# Engineering a nanobody against a bacterial Tail X family protein

The target is a Tail X family protein from bacteria: MIIYTTKDGDMLDHICWKHYGTESAVPEVLEANPGLVDLGAVLEAGVEIILPEIATPEPDQGTSLWD

The starting nanobody, numbered sequentially along its chain, is: QVQLVESGGGLVQAGGSLRLSCAVSGRTSDVHLVGWFRQAPGKEREFVATIIWRSGRALYADSVKGRFTISRDTAKNMVFLQMNSLKIEDTALYYCAVAEPGEYVDVNNEGDWDYWGQGTQVTVSS

Predicted structure:
């Protein structure tokens, strides 16, 4: 479990993409961090964000394509 | 530069409760996280709980979630670990630890924690 401290100009979707490899984790991070959504899209430096462990950001059953 | 003094360890019966304290002194303006680790005989030291100093937000290891509560008193620079419903497997040496600010802190990684106390023994008997 990771605690991230923001830099000035950080955005949550980019943080999620960089850490998880996908923006689809944004709702889960918002749920883990009450009040984060109220800080706006562009974050100031020094905001502490809990990055929870996410088992599967996207489900992959191995049959999502033709093969 | 940061000093940690644990207290509150002791012998307690299974199902009982115990409260650990950690007094944080020195350069406390650099305190980002305060947490607890524990080490049972023959095992690696493991993360128990942490509190983010500024926000008061707490994180717990799965093995203690629902039974342990971490809290802080910012006026006294103290952190507490309330341990309820204690089990024999909770027997360990409990360490208070502090992490200074960093971009990423992995709470489970001992190397990300900058200061450590001497530990206080908790023994849970049947």
């Amino acid at each position: 479990m990771i605690i991230y401290t923001t830099k000035d100009g950080d955005m949550l979707d980019h943080i999620c993409w960089k850490h998880y490899g996908t923006e689809s984790a944004v709702p889960e991070v918002l749920e883990a961090n009450p009040g984060l959504v109220d800080l706006g899209a562009v974050l100031e430096a020094g905001v502490e964000i809990i990055l929870p462990e996410i088992a599967t950001p996207e489900p992959d059953q191995g049959t999502s394509l033709w093969d | 530069q940061v000093q940690l003094v644990e207290s509150g360890g002791g012998l307690v019966q299974a199902g009982g409760s115990l409260r650990l304290s950690c007094a944080v002194s020195g350069r406390t303006s650099d305190v980002h996280l305060v947490g607890w680790f524990r080490q049972a005989p023959g095992k690696e030291r493991e993360f128990v709980a942490t509190i983010i100093w500024r926000s008061g937000r707490a994180l717990y290891a799965d093995s203690v979630k629902g039974r342990f509560t971490i809290s802080r008193d910012t006026a006294k620079n103290m952190v507490f670990l309330q341990m309820n419903s204690l089990k024999i497997e909770d027997t360990a040496l409990y360490y208070c630890a502090v992490a200074e600010p960093g971009e990423y802190v992995d709470v489970n990684n001992e190397g990300d924690w900058d200061y450590w106390g001497q530990g206080t023994q908790v023994t849970v008997s049947s």

All structures and binding effects described here are computed predictions rather than measurements.

## Round 1: Leu33Met/Asn108Tyr

The binder's Leu33, in CDR1, rests against target Ile3, while Asn108 in CDR3 grazes target Met1. With both mutations in place, predicted binding falls. Met33 still meets Ile3 and Tyr108 leans on Met1, but binder Val107 loses contact with Ile3, perhaps displaced by the added bulk. The starting design remains the current lead.

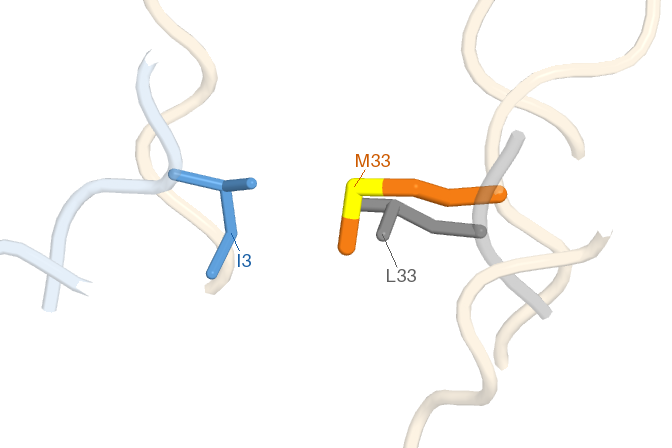
Leu33Met beside target Ile3, with the old side chain gray, the new one orange and the target blue. Only one of the repeated predictions is pictured each time, with dashes for its possible hydrogen bonds; the text goes by what most predictions agree on, which may be fewer bonds.

## Round 2: Val105Gly

Val105 in CDR3 hydrogen-bonds to target Ile3, backbone to backbone. Val105Gly is modelled as a severely compromised binder, with no reliable placement on the target. Glycine has the same backbone groups, but probably lacks valine's ability to hold them in a strand-like shape.

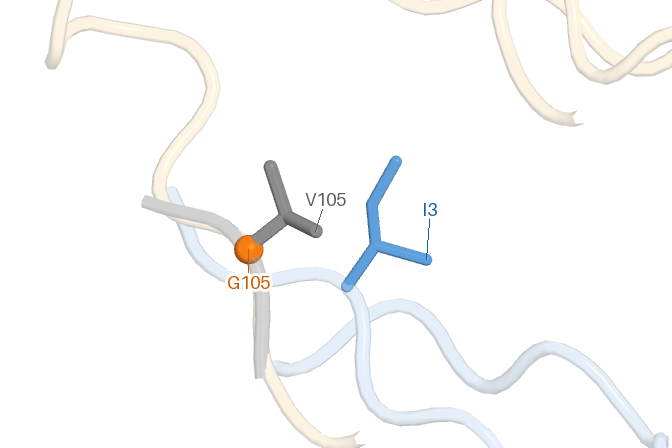
Val105Gly beside target Ile3.

## Round 3: Ile52Gln

Consider Ile52Gln, which replaces a CDR2 side chain lying against target Ile3 and Glu48. It is predicted to hurt binding. The new contacts are uncertain, but a polar amide is plausibly a poor partner for the hydrophobic Ile3.

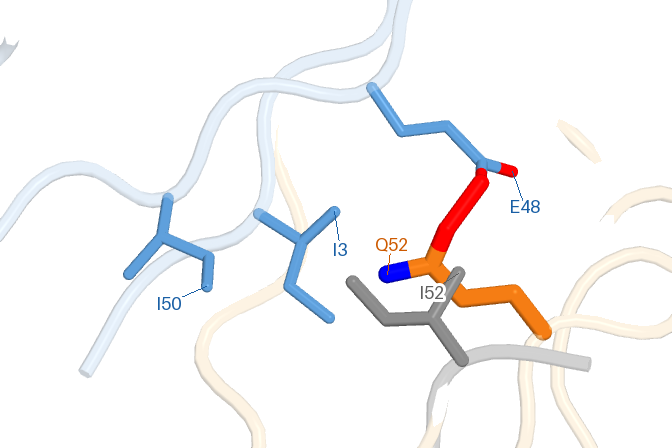
Ile52Gln with target Ile3, Glu48 and Ile50.

## Round 4: Ser55Tyr/Glu103Ile

Ser55 in CDR2 brushes target Glu48. Glu103 in CDR3 contacts target Tyr4, pairs with the Thr5 backbone and forms a salt bridge with Lys7. The variant is expected to bind far worse. No dependable complex emerges, and either crowding at 55 or lost polarity at 103 could be responsible.

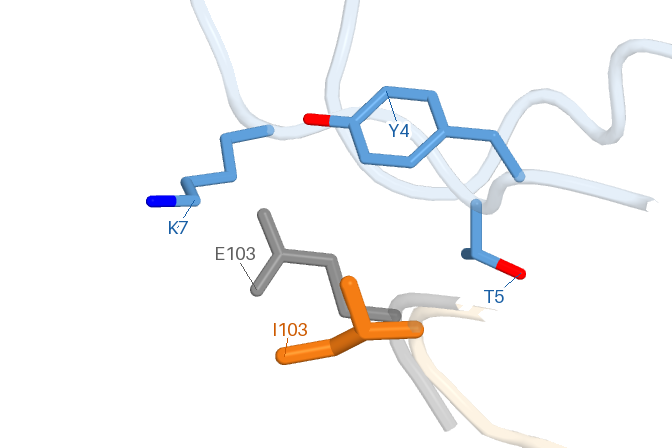
Glu103Ile with target Tyr4, Thr5 and Lys7.

## Round 5: Arg57Tyr

Arg57 in CDR2 hydrogen-bonds to the backbone of target Ala32 and lies against target Ile50. With tyrosine in place, computed binding falls. The binding mode is unresolved, though a rigid ring probably cannot reproduce arginine's flexible reach to that backbone.

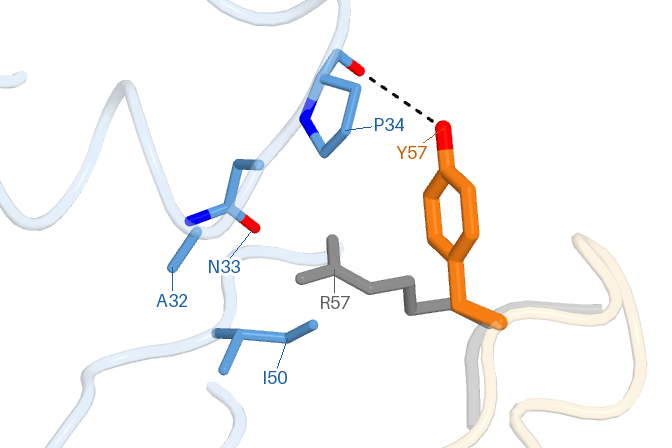
Arg57Tyr with target Ala32, Asn33, Pro34 and Ile50.

## Round 6: His32Tyr/Leu59Val

His32 in CDR1 contacts target Glu48, and Leu59 in CDR2 covers target Met1, Ile3 and Ile50. The variant is modelled as roughly equivalent to the current lead and is not kept. Tyr32 only skims Glu48, and Val59 loses Ile3. In possible compensation, binder Val31 reaches Glu48, while binder Arg57 moves its hydrogen bond from target Ala32 to Pro34.

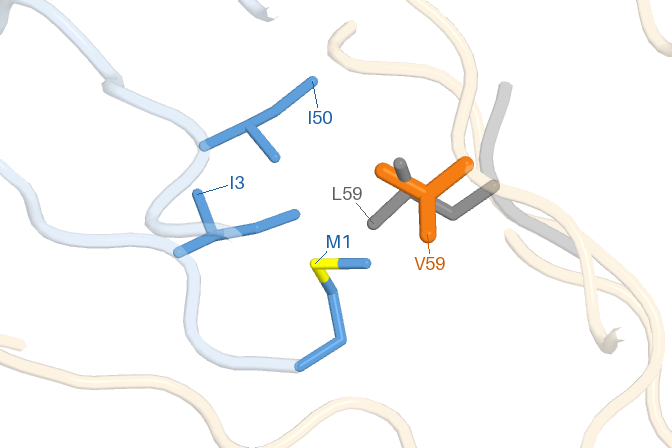
Leu59Val with target Met1, Ile3 and Ile50.

## Round 7: Tyr104Trp/Trp113Tyr

Take two aromatic swaps in CDR3, where Tyr104 sits against target Ile2 and Tyr4, and Trp113 makes no lasting target contact. Together they help predicted binding, and the variant becomes the current lead.

Trp104 keeps the old contacts and extends to target Lys18, His19 and Leu51. Binder Glu103 gains a hydrogen bond to target Tyr4, while binder Ile52 leaves target Glu48. Since Tyr113 also stays off the target, the larger indole spanning strand and helix is the likelier cause, although it is not tested alone.

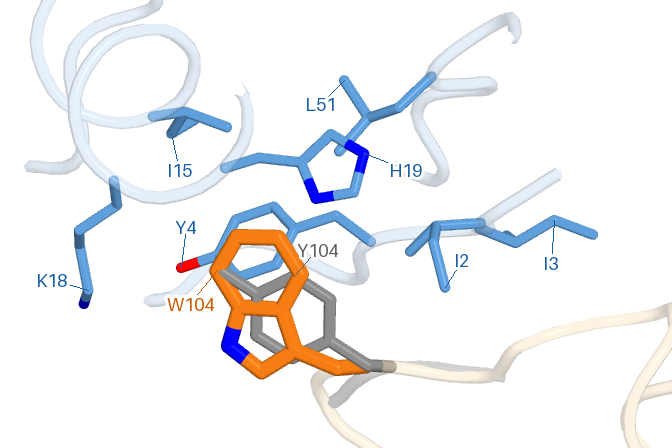
Tyr104Trp with target Ile2, Tyr4, Lys18, His19 and Leu51.

## Round 8: Leu33Tyr/Asp106Ala

Binder Leu33 touches target Ile3, and Asp106 in CDR3 touches target Ile2. The variant is predicted to bind worse. Tyr33 retains its contact, but Ala106 hardly reaches the target. Binder Phe47 and Asn108 settle against target Met1, while binder Arg54 loses a salt bridge to target Glu48, suggesting an unfavorable shift of the interface.

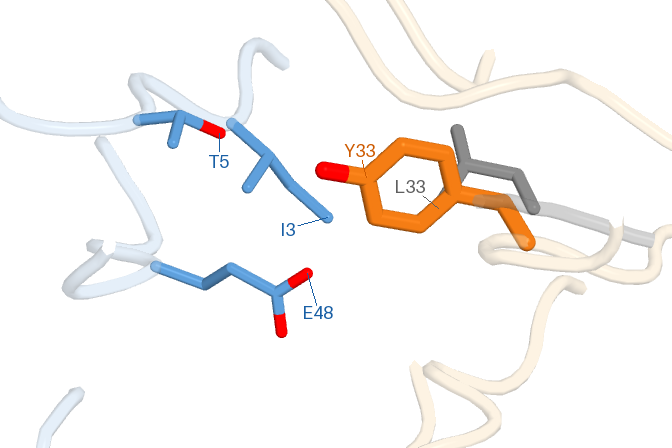
Leu33Tyr with target Ile3, Thr5 and Glu48.

## Round 9: Arg57His/Val105Asp

Binder Arg57 now hydrogen-bonds to target Ala32 and Asn33 and contacts Ile50, while Val105 pairs with the backbone of target Ile3. With both replaced, predicted binding falls sharply. The complex cannot be modelled reliably. Histidine may be too short, and aspartate may disfavor the strand pairing.

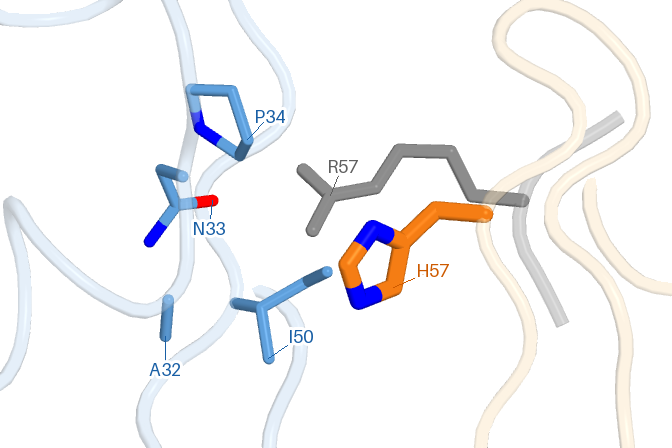
Arg57His with target Ala32, Asn33, Pro34 and Ile50.

## Round 10: Leu33Asp

This mutation puts a charge where binder Leu33 meets target Ile3. The variant behaves computationally as a compromised binder. Asp33 nearly loses Ile3, probably because a carboxylate prefers water to hydrocarbon. Binder His32 shifts from target Glu48 to Ile3, and binder Ile52 from target Ile50 to Glu48.

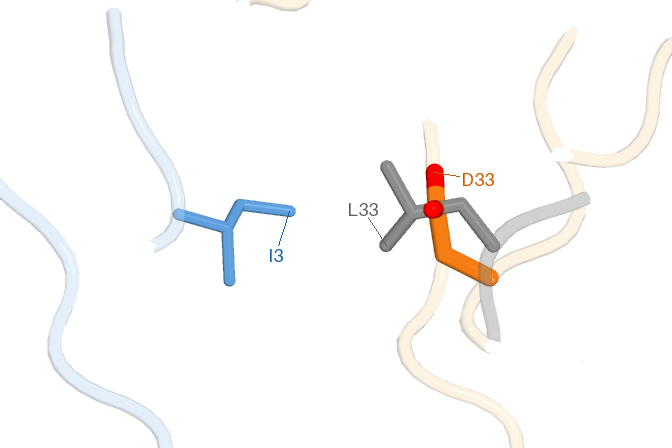
Leu33Asp beside target Ile3.

## Round 11: Asp106Gly/Val107Leu

Turn to two CDR3 neighbors: Asp106 contacts target Ile2, while Val107 pairs with the backbone of target Met1 and nestles against Met1 and Ile3. The mutations greatly hurt predicted binding.

Leu107 adds contacts with target Ile2 and Ile50, and binder Val105 gains one with Ile3, but Gly106 scarcely touches the target. Binder Leu33 and Leu59 lose Ile3, and His32 loses target Glu48. Leucine may wedge the other loops away, or glycine may loosen CDR3.

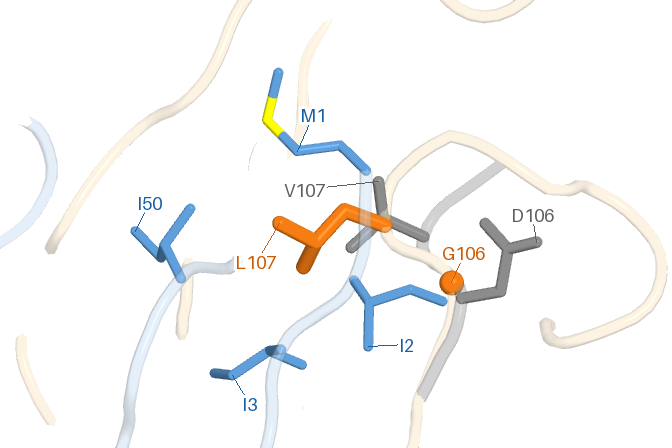
Asp106Gly/Val107Leu with target Met1, Ile2, Ile3 and Ile50.

## Round 12: Trp104Tyr/Val105Thr

Binder Trp104 spans target Ile2, Tyr4, Lys18, His19 and Leu51, and Val105 pairs with target Ile3. The variant is expected to bind worse. Thr105 preserves the pairing, but Tyr104 misses Lys18 and His19, and binder Glu103 loses its hydrogen bond to Tyr4. The smaller ring is the likelier cause.

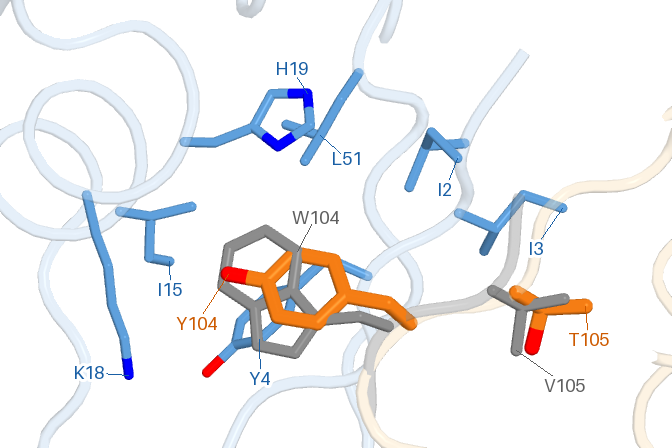
Trp104Tyr/Val105Thr with target Ile2, Ile3, Tyr4, Lys18, His19 and Leu51.

## Round 13: Gly102Asn/Asp106Ser

In CDR3, the Gly102 backbone hydrogen-bonds to target Thr5, and Asp106 contacts target Ile2. With both mutations in place, predicted binding stays about level, and the current lead is retained. Asn102 keeps the bond and Ser106 merely brushes target Met1 and Ile2, so the aspartate's contact appears dispensable.

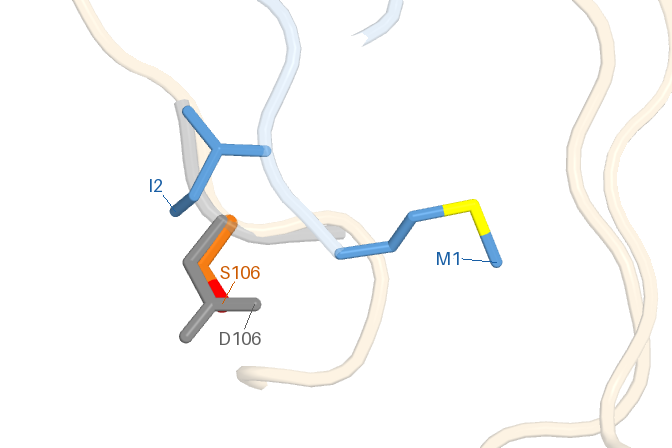
Asp106Ser with target Met1 and Ile2.

## Round 14: Gly102Lys/Glu103Gln

Binder Gly102 and Glu103 both bond through their backbones to target Thr5. Glu103 also hydrogen-bonds to target Tyr4 and forms the salt bridge with Lys7. The variant is modelled as an improved binder and becomes the current lead.

Gln103 keeps everything except the salt bridge, while Lys102 only grazes Thr5. These contacts do not explain the gain, and neither mutation can be credited alone.

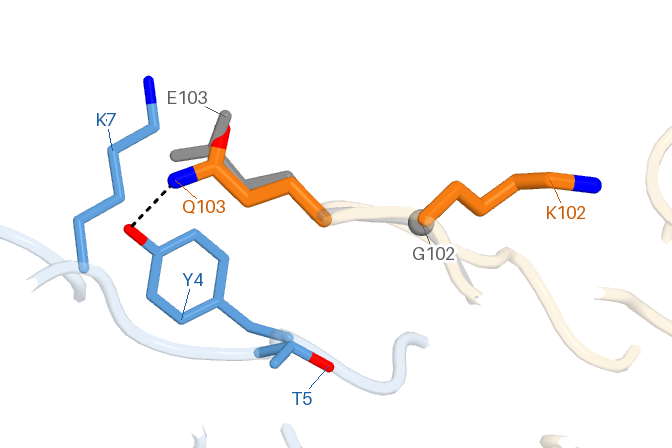
Gly102Lys/Glu103Gln with target Tyr4, Thr5 and Lys7.

## Round 15: Leu59Tyr/Gln103Ile

Consider replacing binder Leu59, which covers target Met1, Ile3 and Ile50, together with Gln103, which engages target Tyr4, Thr5 and Lys7. This severely hurts predicted binding and leaves no trustworthy structure. Isoleucine cannot make a side-chain hydrogen bond to Tyr4, and tyrosine may overfill the site at 59.

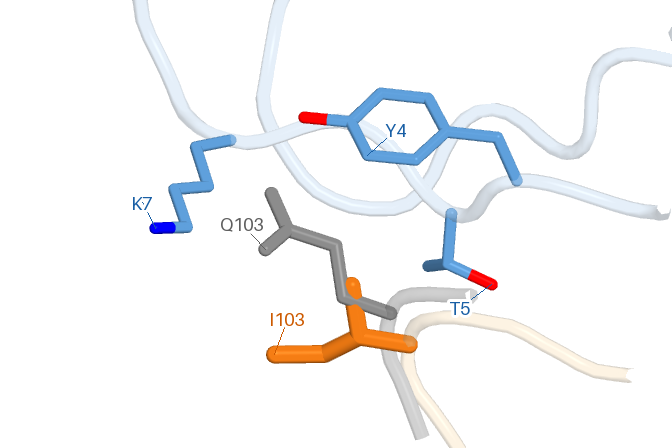
Gln103Ile with target Tyr4, Thr5 and Lys7.

## Round 16: Gln103Glu/Trp104Tyr

Binder Gln103 hydrogen-bonds to target Tyr4 and Thr5, and Trp104 contacts target Ile2, Tyr4, His19 and Leu51. The double reversion is computed to bind worse. The salt bridge to target Lys7 returns, but apparently cannot offset losing the Tyr4 hydrogen bond and the His19 and Leu51 contacts. Binder Ile52 also leaves target Ile50.

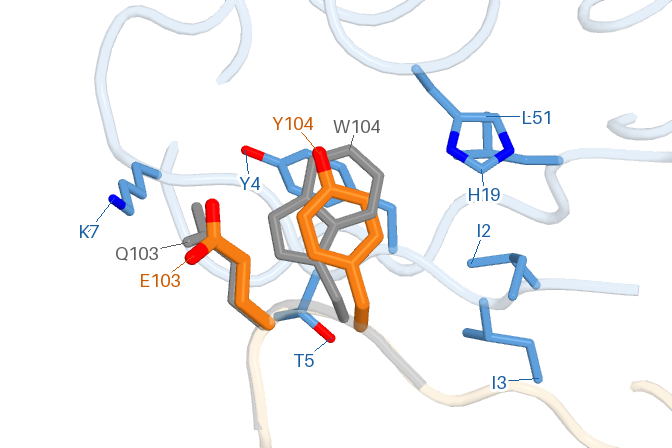
Gln103Glu/Trp104Tyr with target Ile2, Tyr4, Thr5, Lys7, His19 and Leu51.

## Round 17: Leu33Val

Binder Leu33 still rests against target Ile3. With valine in place, predicted binding rises, and the variant becomes the current lead. Val33 touches the same residue, so contacts alone give no explanation. A shorter, β-branched hydrophobic side chain may fit with less strain.

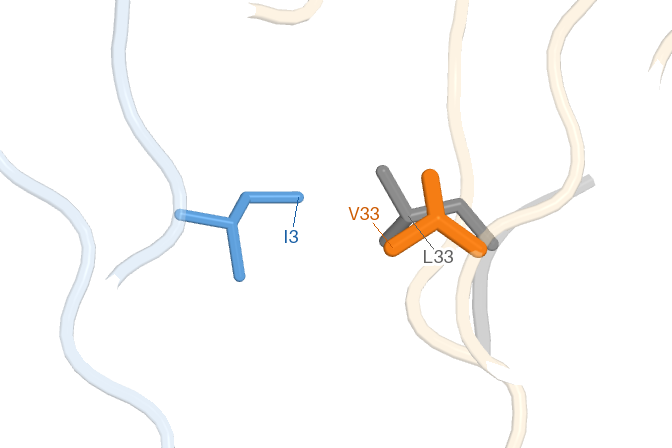
Leu33Val beside target Ile3.

## Round 18: Ile52Glu/Asn108Ile

Binder Ile52 lies against target Ile3 and Ile50, while Asn108 skims target Met1 and Glu53. The variant is modelled as a compromised binder. Glu52 keeps Ile3 but sits close to target Glu48, which probably repels it, and Ile108 makes no persistent contact. Binder His32 and Arg54 no longer rest against Glu48, and Arg57 shifts its hydrogen bond from target Ala32 to the Glu48 backbone.

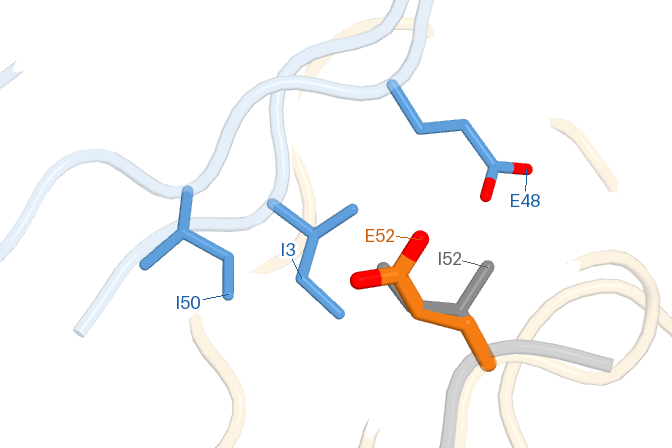
Ile52Glu with target Ile3, Glu48 and Ile50.

## Round 19: Arg57Gln/Trp104Tyr

Take the replacement of binder Arg57, which bonds to target Ala32 and Asn33, and Trp104, which reaches target Lys18, His19 and Leu51. It hurts predicted binding. All those contacts vanish, leaving Gln57 on target Ile50 and Tyr104 on target Ile2 and Tyr4. The lost reach likely outweighs a new backbone hydrogen bond from binder Lys102 to target Thr5.

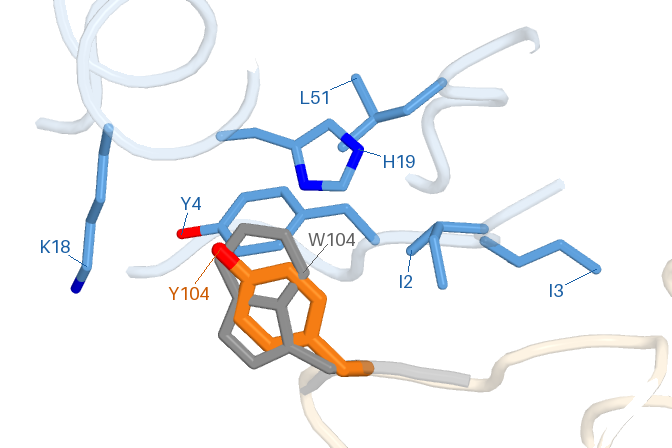
Trp104Tyr with target Ile2, Tyr4, Lys18, His19 and Leu51.

## The resulting design: Leu33Val/Gly102Lys/Glu103Gln/Tyr104Trp/Trp113Tyr

The best design is the lead from round 17, predicted to bind far better than the starting nanobody: QVQLVESGGGLVQAGGSLRLSCAVSGRTSDVHVVGWFRQAPGKEREFVATIIWRSGRALYADSVKGRFTISRDTAKNMVFLQMNSLKIEDTALYYCAVAEPKQWVDVNNEGDYDYWGQGTQVTVSS

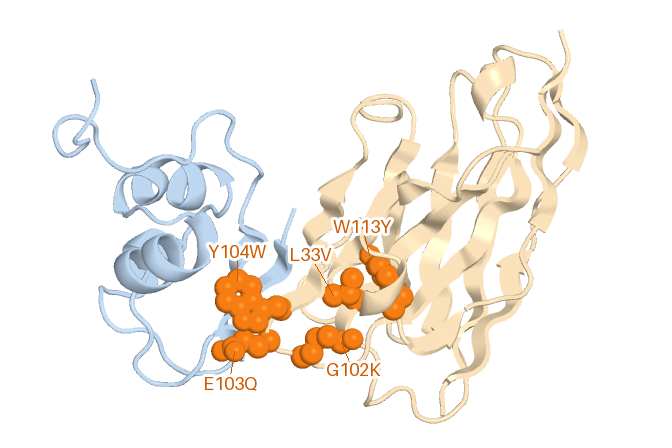
The final complex, with the target pale blue, the binder pale orange and side chains that differ from the start as orange spheres.

## What this target wants from a binder

The predictions favor a CDR3 that runs along the target's N-terminal segment, with binder positions 103, 105 and 107 pairing with the backbone of target Thr5, Ile3 and Met1. Valine suits 105 and 107. Position 103 favors a polar side chain that can hydrogen-bond to target Tyr4, and it need not be charged. Tryptophan at 104 reaches the target helix at Lys18 and His19, and every variant restoring tyrosine fares worse, although each carries a second mutation.

Around target Ile3 and Ile50, the models favor aliphatic binder residues: Val33, Ile52 and Leu59. Binder arginines serve the rim, with Arg54 meeting target Glu48 and Arg57 reaching target Ala32 and Asn33.

Single mutations argue against glycine at binder position 105, aspartate at 33, glutamine at 52 and tyrosine at 57. Paired mutations also caution against isoleucine at 103, an acid at 52, and extra bulk at 33, 59 or 107, where a larger side chain may cost its neighbors their contacts.